# A nanobody against a four-helix bundle

The target is a four-helix bundle protein from a Deltaproteobacteria bacterium, possibly one domain of a larger protein. Its binding site is a helical surface that mixes charged and nonpolar side chains.

Target sequence: MTALTRPALGGGGAASRAKELQVQNFQCYQLSIGAVRMVRPLIERIEVHDRDLGRQLRRCVSSVPLNVAEGSRSAGRNRQARYANAMGSARESTACLETAEALGYLGADELPVAVDRLDHIVAILFRLCR

Starting nanobody: QVQLQESGGGLVQAGGSLRLSCAASGFTFSDYVMGWYRQAPGKEREFVAWINFIDKIYYADSVKGRFTISRDNAKNTVYLQMNSLKPEDTAVYYCARHDVFSDDGKFYWGQGTQVTVSS

Computed backbone of the complex, before any changes:
Amino acid sequence: MTALTRPALGGGGAASRAKELQVQNFQCYQLSIGAVRMVRPLIERIEVHDRDLGRQLRRCVSSVPLNVAEGSRSAGRNRQARYANAMGSARESTACLETAEALGYLGADELPVAVDRLDHIVAILFRLCR
Amino acid sequence: QVQLQESGGGLVQAGGSLRLSCAASGFTFSDYVMGWYRQAPGKEREFVAWINFIDKIYYADSVKGRFTISRDNAKNTVYLQMNSLKPEDTAVYYCARHDVFSDDGKFYWGQGTQVTVSS
């Protein structure tokens, strides 16, 4: 893939920044879909004990990729708002998982992978909002 | 190639301390979650401690207050300080790395180091 897409421009600048944003957005979207996959079995475990917490987690984790996708098609304040919403949803997803562990619905060993994925998503979104 | 090498295991009396180290290579260490797991004879491997790229830390309930995980990104090393050791802490301890960039959440494992706590 590396040899197939080269811009014919003499230097960096606005075109290089736009390409970097596209790459970061695509990476963030892929990670966020992966987060939904990681979290899905945890939602099912939580729902055995607490349907409301499970539903909340389902809502917020699925909101992450939806807002990333919408942000990628937006500009200015609308893009910033969508990426901020995605960050908030990712942080809320982490809070739901930690709450479920504290209530005994999940073991501490079930959190590290999904929480780490969500933390990386937040880090990327923070850069995209700048 | 991802390589994880544990060290620091051994025989210790109950109430004693050990410090485990895990030297890592073959990847950008600071970007990855590192963890410790343990497996006692006849039991399944169980979670002990985990530290992620922004130093968020989780412990199993059975070790909270006694064990401390840390990392040194300059040395590509994760540590497990084990205090107030009990016979039930006897196990092979494994260093683990999670692939945060993989959808399947696969772990890479070290070879393990034996910890034996005598009563």
């Amino acid at each position: 893939m590396t040899a197939l897409t080269r811009p014919a421009l003499g230097g960096g600048g606005a075109a290089s920044r736009a390409k970097e944003l596209q790459v970061q957005n695509f990476q963030c979207y892929q990670l966020s879909i992966g987060a939904v996959r990681m979290v899905r079995p945890l939602i099912e475990r939580i729902e055995v004990h607490d349907r409301d917490l499970g539903r909340q987690l389902r809502r917020c984790v699925s909101s992450v990729p939806l807002n990333v996708a919408e942000g990628s098609r937006s500009a200015g304040r609308n893009r910033q708002a969508r990426y901020a919403n995605a960050m908030g949803s990712a942080r809320e997803s982490t809070a739901c998982l930690e709450t479920a562990e504290a209530l005994g619905y999940l073991g501490a060993d079930e959190l590290p992978v999904a929480v780490d994925r969500l933390d990386h998503i937040v880090a990327i979104l923070f850069r995209l909002c700048r | 190639q991802v390589q994880l090498q544990e060290s620091g295991g051994g025989l210790v009396q109950a109430g004693g301390s050990l410090r485990l180290s895990c030297a890592a290579s073959g990847f950008t260490f600071s970007d990855y979650v590192m963890g410790w797991y343990r497996q006692a004879p006849g039991k399944e491997r169980e979670f002990v401690a985990w530290i992620n790229f922004i130093d968020k830390i989780y412990y199993a309930d059975s070790v909270k207050g006694r064990f401390t995980i840390s990392r040194d990104n300059a040395k590509n090393t994760v540590y497990l300080q084990m205090n107030s050791l009990k016979p039930e802490d006897t196990a092979v301890y494994y260093c683990a790395r999670h692939d945060v960039f993989s959808d399947d959440g696969k772990f890479y494992w070290g070879q393990g180091t034996q910890v034996t706590v005598s009563s």

All structures and outcomes here come from computer prediction, not measurement, and real binding may differ. Residues are numbered sequentially along each chain, without an antibody numbering scheme.

At the start, the nanobody's second binding loop, CDR2, faces target Glu98, Asp116 and Asp119. CDR1 meets target Asp116 and His120, while CDR3 reaches target Leu31, Arg37 and Arg117. Every mutation is made in the nanobody, and each design is compared with the current lead, initially the starting sequence.

## 1. Asp103Glu

Asp103 in CDR3 forms a salt bridge with target Arg37. What happens when Asp103Glu lengthens the side chain by one carbon?

The mutation is predicted to be harmless, but brings no gain and is not kept. Glu103 has no stable partner on the target, which suggests that the original salt bridge contributes little.

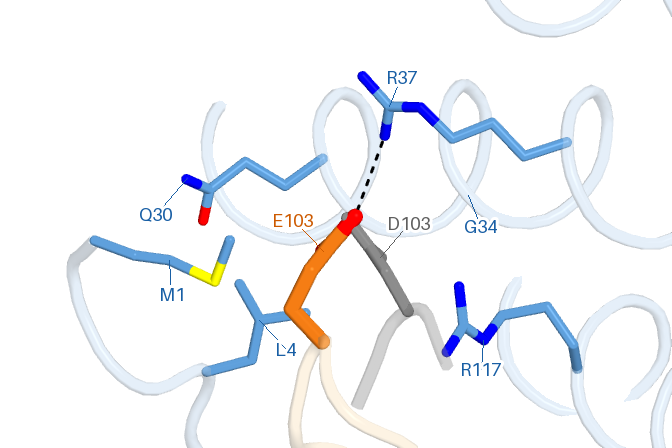
Asp103Glu near target Arg37 and Arg117, with the old side chain gray, the new one orange and target residues blue. Here and below, any dashes link polar atoms that lie close in one sampled model; only those that persist from model to model count as bonds in the text.

## 2. Phe101Gly

Phe101 in CDR3 rests against target Leu31. How does Phe101Gly, which removes the side chain, fare?

This design is predicted to bind worse, and its position on the target is uncertain. Glycine probably gives up a hydrophobic contact while making the loop more flexible.

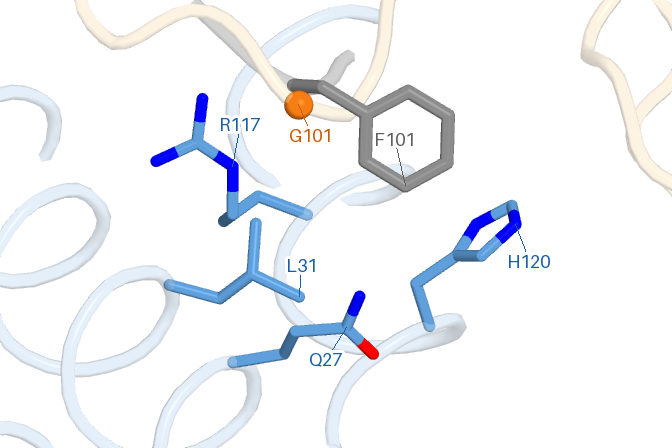
Phe101Gly beside target Leu31 and His120.

## 3. Phe53Lys

Phe53 in CDR2 lies against target Asp119 and His120. What does Phe53Lys do by placing a positive charge beside that aspartate?

It is expected to hurt. No reliable binding arrangement emerges, but a possible charge pair seems a poor exchange for the ring's flat packing surface.

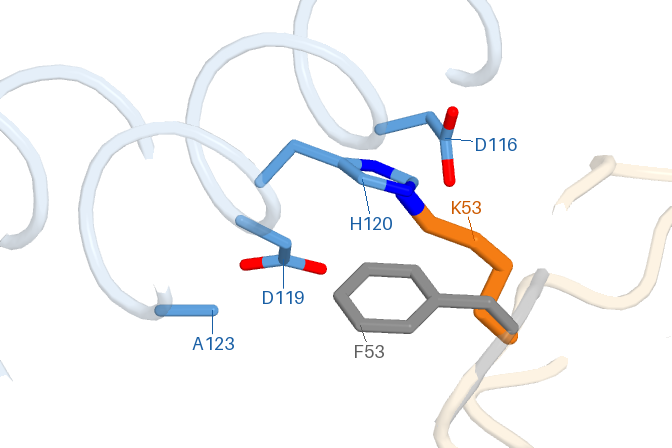
Phe53Lys, overlaid on the earlier design's pose, near target Asp119 and His120.

## 4. Ser102Asp

Ser102 in CDR3 makes a backbone hydrogen bond to target Arg117. What follows when Ser102Asp adds a negative charge here?

The design is predicted to bind better and becomes the current lead. Asp102 only grazes target Arg117, and the hydrogen bond is gone, so direct contacts do not explain the gain. Longer-range attraction to the arginine is one possibility.

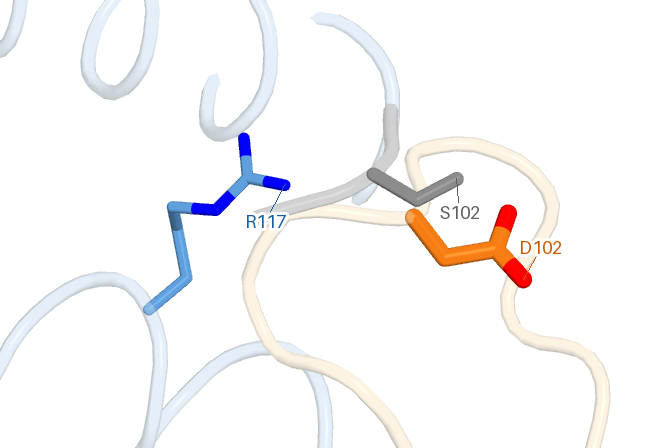
Ser102Asp beside target Arg117.

## 5. Ile54Tyr

Ile54 in CDR2 sits against target Asp119. How does this spot respond to the aromatic ring of Ile54Tyr?

The mutation is predicted to be very harmful, leaving the nanobody without a dependable placement. Tyrosine may be too large for the space isoleucine occupies.

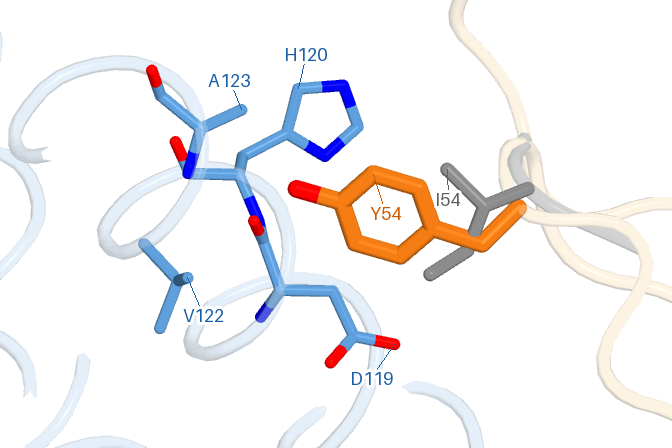
Ile54Tyr, overlaid on the earlier design's pose, near target Asp119 and Val122.

## 6. Tyr58Glu

Tyr58 in CDR2 hydrogen-bonds to target Glu98 and covers target Leu111, Pro112 and Val115. What comes of trading the ring for an acid in Tyr58Glu?

This design is predicted to bind far worse. Its geometry is uncertain, but glutamate would plausibly lose the nonpolar packing and repel target Glu98.

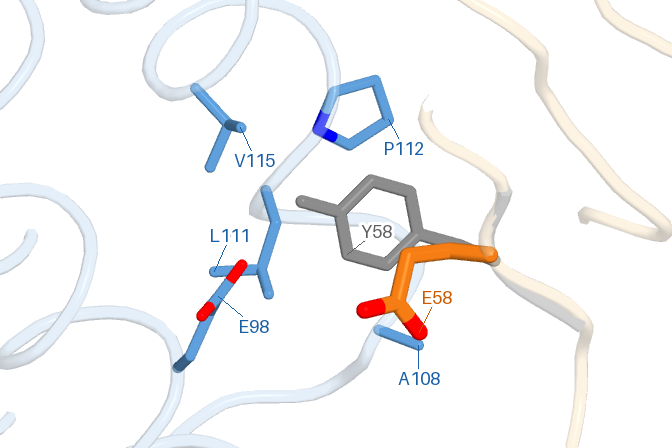
Tyr58Glu among target Glu98, Leu111, Pro112 and Val115.

## 7. Lys56Tyr

Lys56 in CDR2 forms salt bridges with target Glu98 and Asp119 and lies along target Val115. Where does Lys56Tyr take the design?

It is expected to hurt badly, and the complex cannot be modelled with confidence. The likely cause is that neutral tyrosine cannot balance the target's acids.

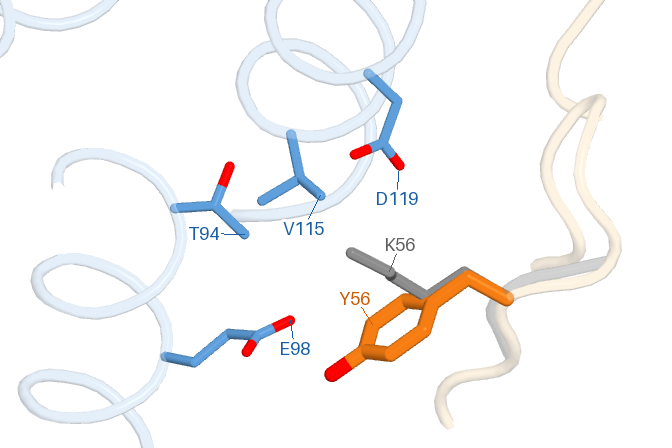
Lys56Tyr, overlaid on the earlier design's pose, near target Glu98, Val115 and Asp119.

## 8. Phe53Leu

In the current lead, Phe53 touches target Asp119, His120 and Ala123. What if Phe53Leu keeps the position hydrophobic but drops the ring?

Binding is predicted to be far worse, with no trustworthy picture of the new contacts. Hydrophobicity alone appears insufficient, perhaps because branched leucine cannot reproduce a flat aromatic face.

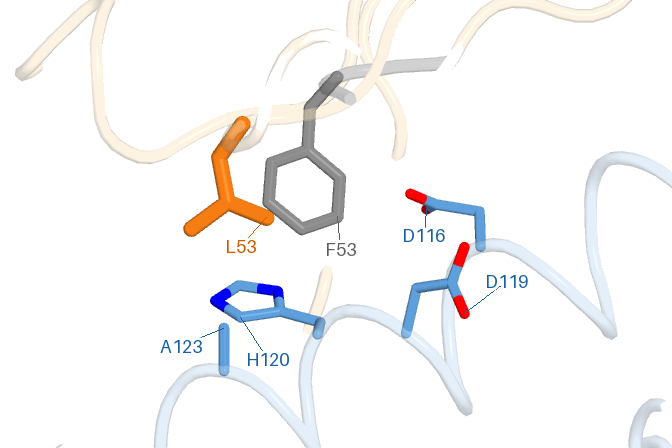
Phe53Leu beside target Asp119, His120 and Ala123.

## 9. Trp50Tyr

Trp50 in CDR2 presses against target Pro112. Does it matter when Trp50Tyr exchanges one aromatic residue for another?

The exchange is predicted to be very harmful, and the docking becomes uncertain. Proline often packs well against aromatic rings, and this one may need tryptophan's broader surface.

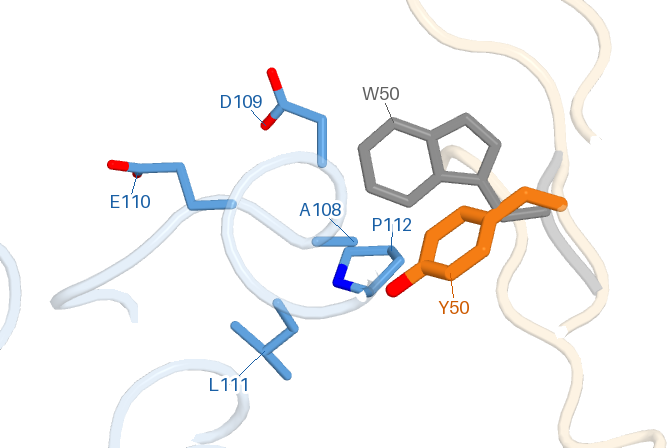
Trp50Tyr, overlaid on the earlier design's pose, near target Asp109 and Pro112.

## 10. Ile54Arg

Ile54 offers a nonpolar contact to target Asp119. What happens when Ile54Arg offers that acid an opposite charge?

The design is predicted to bind much worse and has no well-defined placement. Since tyrosine also fares poorly here, a compact, nonpolar side chain may matter more than charge pairing.

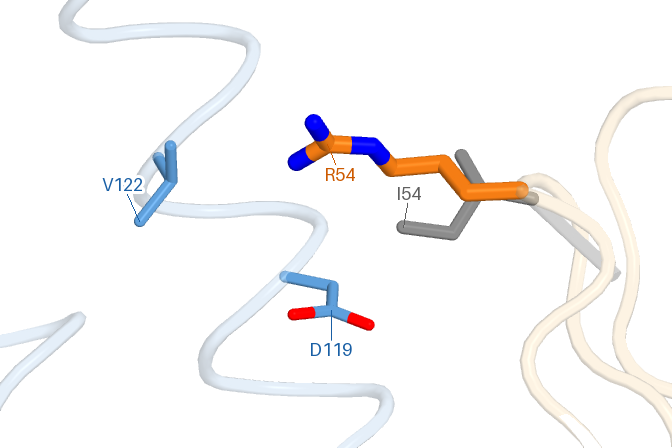
Ile54Arg beside target Asp119 and Val122.

## 11. Phe53Ser

The Phe53 ring spans target Asp119, His120 and Ala123. How does the small, polar side chain of Phe53Ser compare?

It is expected to hurt greatly. The new contacts cannot be assigned reliably, though serine is presumably too short to cover this stretch of helix.

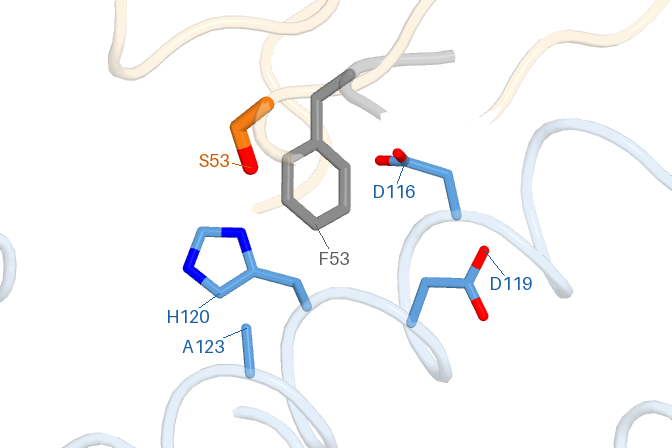
Phe53Ser near target Asp119, His120 and Ala123.

## 12. Lys56Arg

Lys56 pairs with target Glu98 and Asp119 while touching target Val115. What changes when Lys56Arg presents the same charge in another shape?

This design is predicted to bind far better and becomes the current lead, retaining Ser102Asp. Arg56 keeps those salt bridges and the valine contact, while nanobody Trp50 gains packing against target Asp116. Arginine's broad guanidinium group may span the acids with better geometry and let its neighbors settle closer.

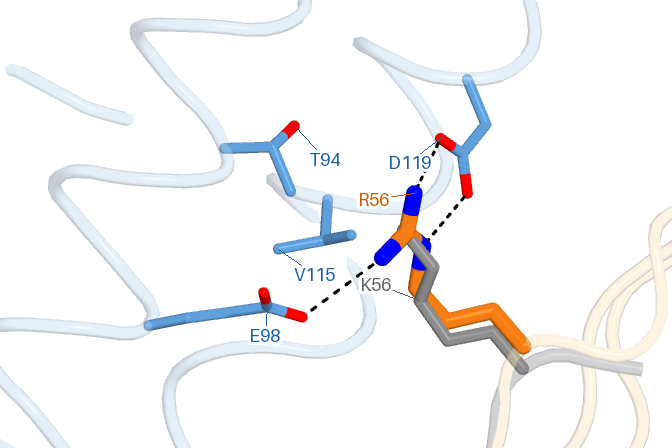
Lys56Arg among target Glu98, Val115 and Asp119.

## 13. Phe53Pro

With Arg56 in place, Phe53 still covers target Asp119, His120 and Ala123. What is the effect of stiffening the loop through Phe53Pro?

The mutation is predicted to be very harmful. Pro53 merely brushes target Asp116, and target His120 loses both its backbone hydrogen bond with nanobody Asp31 and its packing with nanobody Val100. Removing the aromatic ring, or constraining the backbone, seems to disturb the neighboring loops too.

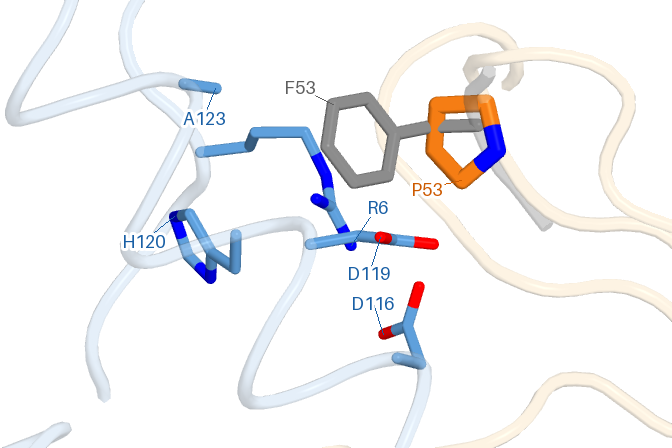
Phe53Pro near target Asp116, Asp119 and His120.

## 14. Phe53Asp

Could Phe53Asp change the picture by putting an acid where the ring meets target Asp119, His120 and Ala123?

This design is predicted to bind far worse, with no clear bound arrangement. Lost aromatic packing is again the likely cause, perhaps compounded by repulsion from target Asp116 and Asp119.

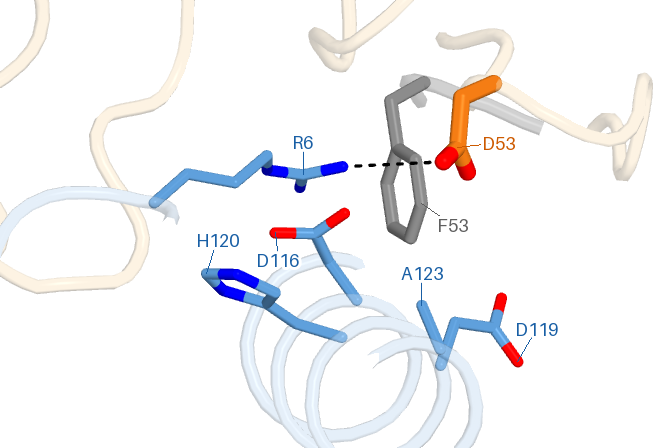
Phe53Asp beside target Asp116, Asp119 and His120.

## 15. Val33Ala

Val33 in CDR1 leans on target Asp116. What happens when Val33Ala trims it to a methyl group?

The mutation is expected to help greatly, and it joins Lys56Arg/Ser102Asp in the current lead. Ala33 hardly reaches target Asp116, while nanobody Tyr58 gains packing against target Glu98. Valine may have crowded the aspartate, so that a smaller residue lets the surrounding interface fit more closely.

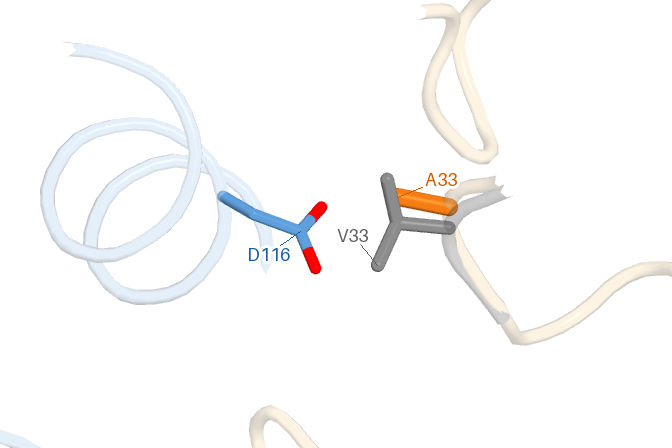
Val33Ala beside target Asp116.

## 16. Phe101Trp

Phe101 in CDR3 now contacts target Leu31 and His120. What does the larger ring of Phe101Trp do?

It is predicted to be harmless, with binding about the same, and the current lead keeps phenylalanine. Trp101 holds on to target Leu31 and touches target Gln27 in place of His120, apparently an even trade.

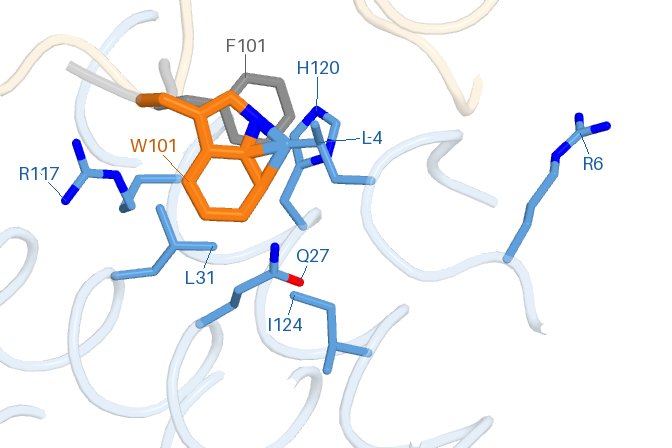
Phe101Trp among target Gln27, Leu31 and His120.

## 17. Arg56Tyr

Arg56 bridges target Glu98 and Asp119 and rests on target Val115. How does Arg56Tyr fare with Ala33 present?

The design is predicted to bind far worse and is set aside. Tyr56 only skims target Asp119, and the salt bridges disappear. Nanobody Trp50 loses its packing and Asn52 its hydrogen bond with target Asp116, while nanobody Tyr58 stops packing against target Glu98. A positive residue here probably anchors much of CDR2.

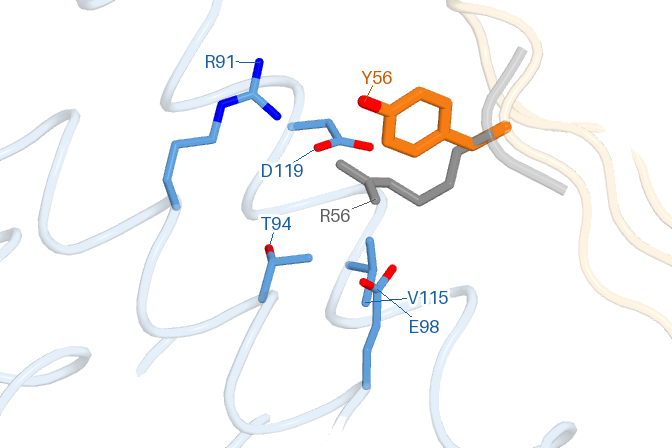
Arg56Tyr near target Glu98, Val115 and Asp119.

## What this target wants from a binder

The best design in the series is Val33Ala/Lys56Arg/Ser102Asp, which is predicted to bind far better than the start and has a confidently modelled interface.

Final sequence: QVQLQESGGGLVQAGGSLRLSCAASGFTFSDYAMGWYRQAPGKEREFVAWINFIDRIYYADSVKGRFTISRDNAKNTVYLQMNSLKPEDTAVYYCARHDVFDDDGKFYWGQGTQVTVSS

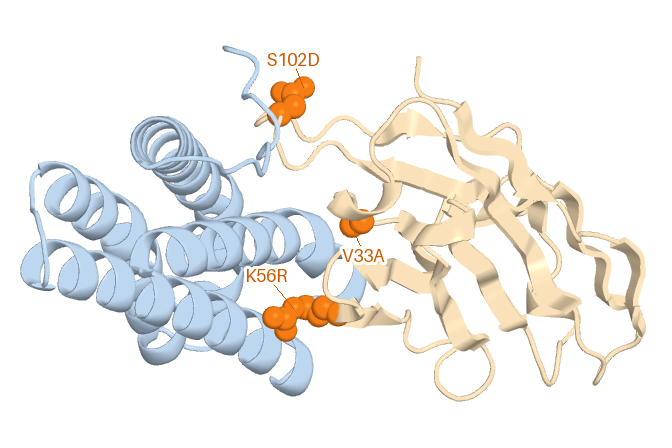
The whole final complex, with the target pale blue, the nanobody pale orange and the Val33Ala/Lys56Arg/Ser102Asp side chains as orange spheres.

The predictions favor an interface built around CDR2. Nanobody position 56 calls for a positive charge, preferably arginine, between target Glu98 and Asp119. Aromatic residues surround it: Trp50 against target Pro112 and Asp116, Phe53 across target Asp119, His120 and Ala123, and Tyr58 over target Leu111, Pro112 and Val115, with a hydrogen bond to target Glu98. Nanobody Asn52 adds hydrogen bonds to target Asp116 and Asp119, though no mutation tests its importance.

Compact side chains are favored nearby, with isoleucine at nanobody position 54 and alanine at 33. CDR3 appears more tolerant, accepting phenylalanine or tryptophan at 101 and either acid at 103, while preferring aspartate to serine at 102.

The predictions argue against replacing Phe53, shrinking Trp50, or placing tyrosine at 56, glutamate at 58, tyrosine or arginine at 54, or glycine at 101. A nearby target acid is not reason enough to add a positive charge: nanobody positions 53, 54 and 56 all touch target Asp119, yet that charge is favored only at 56.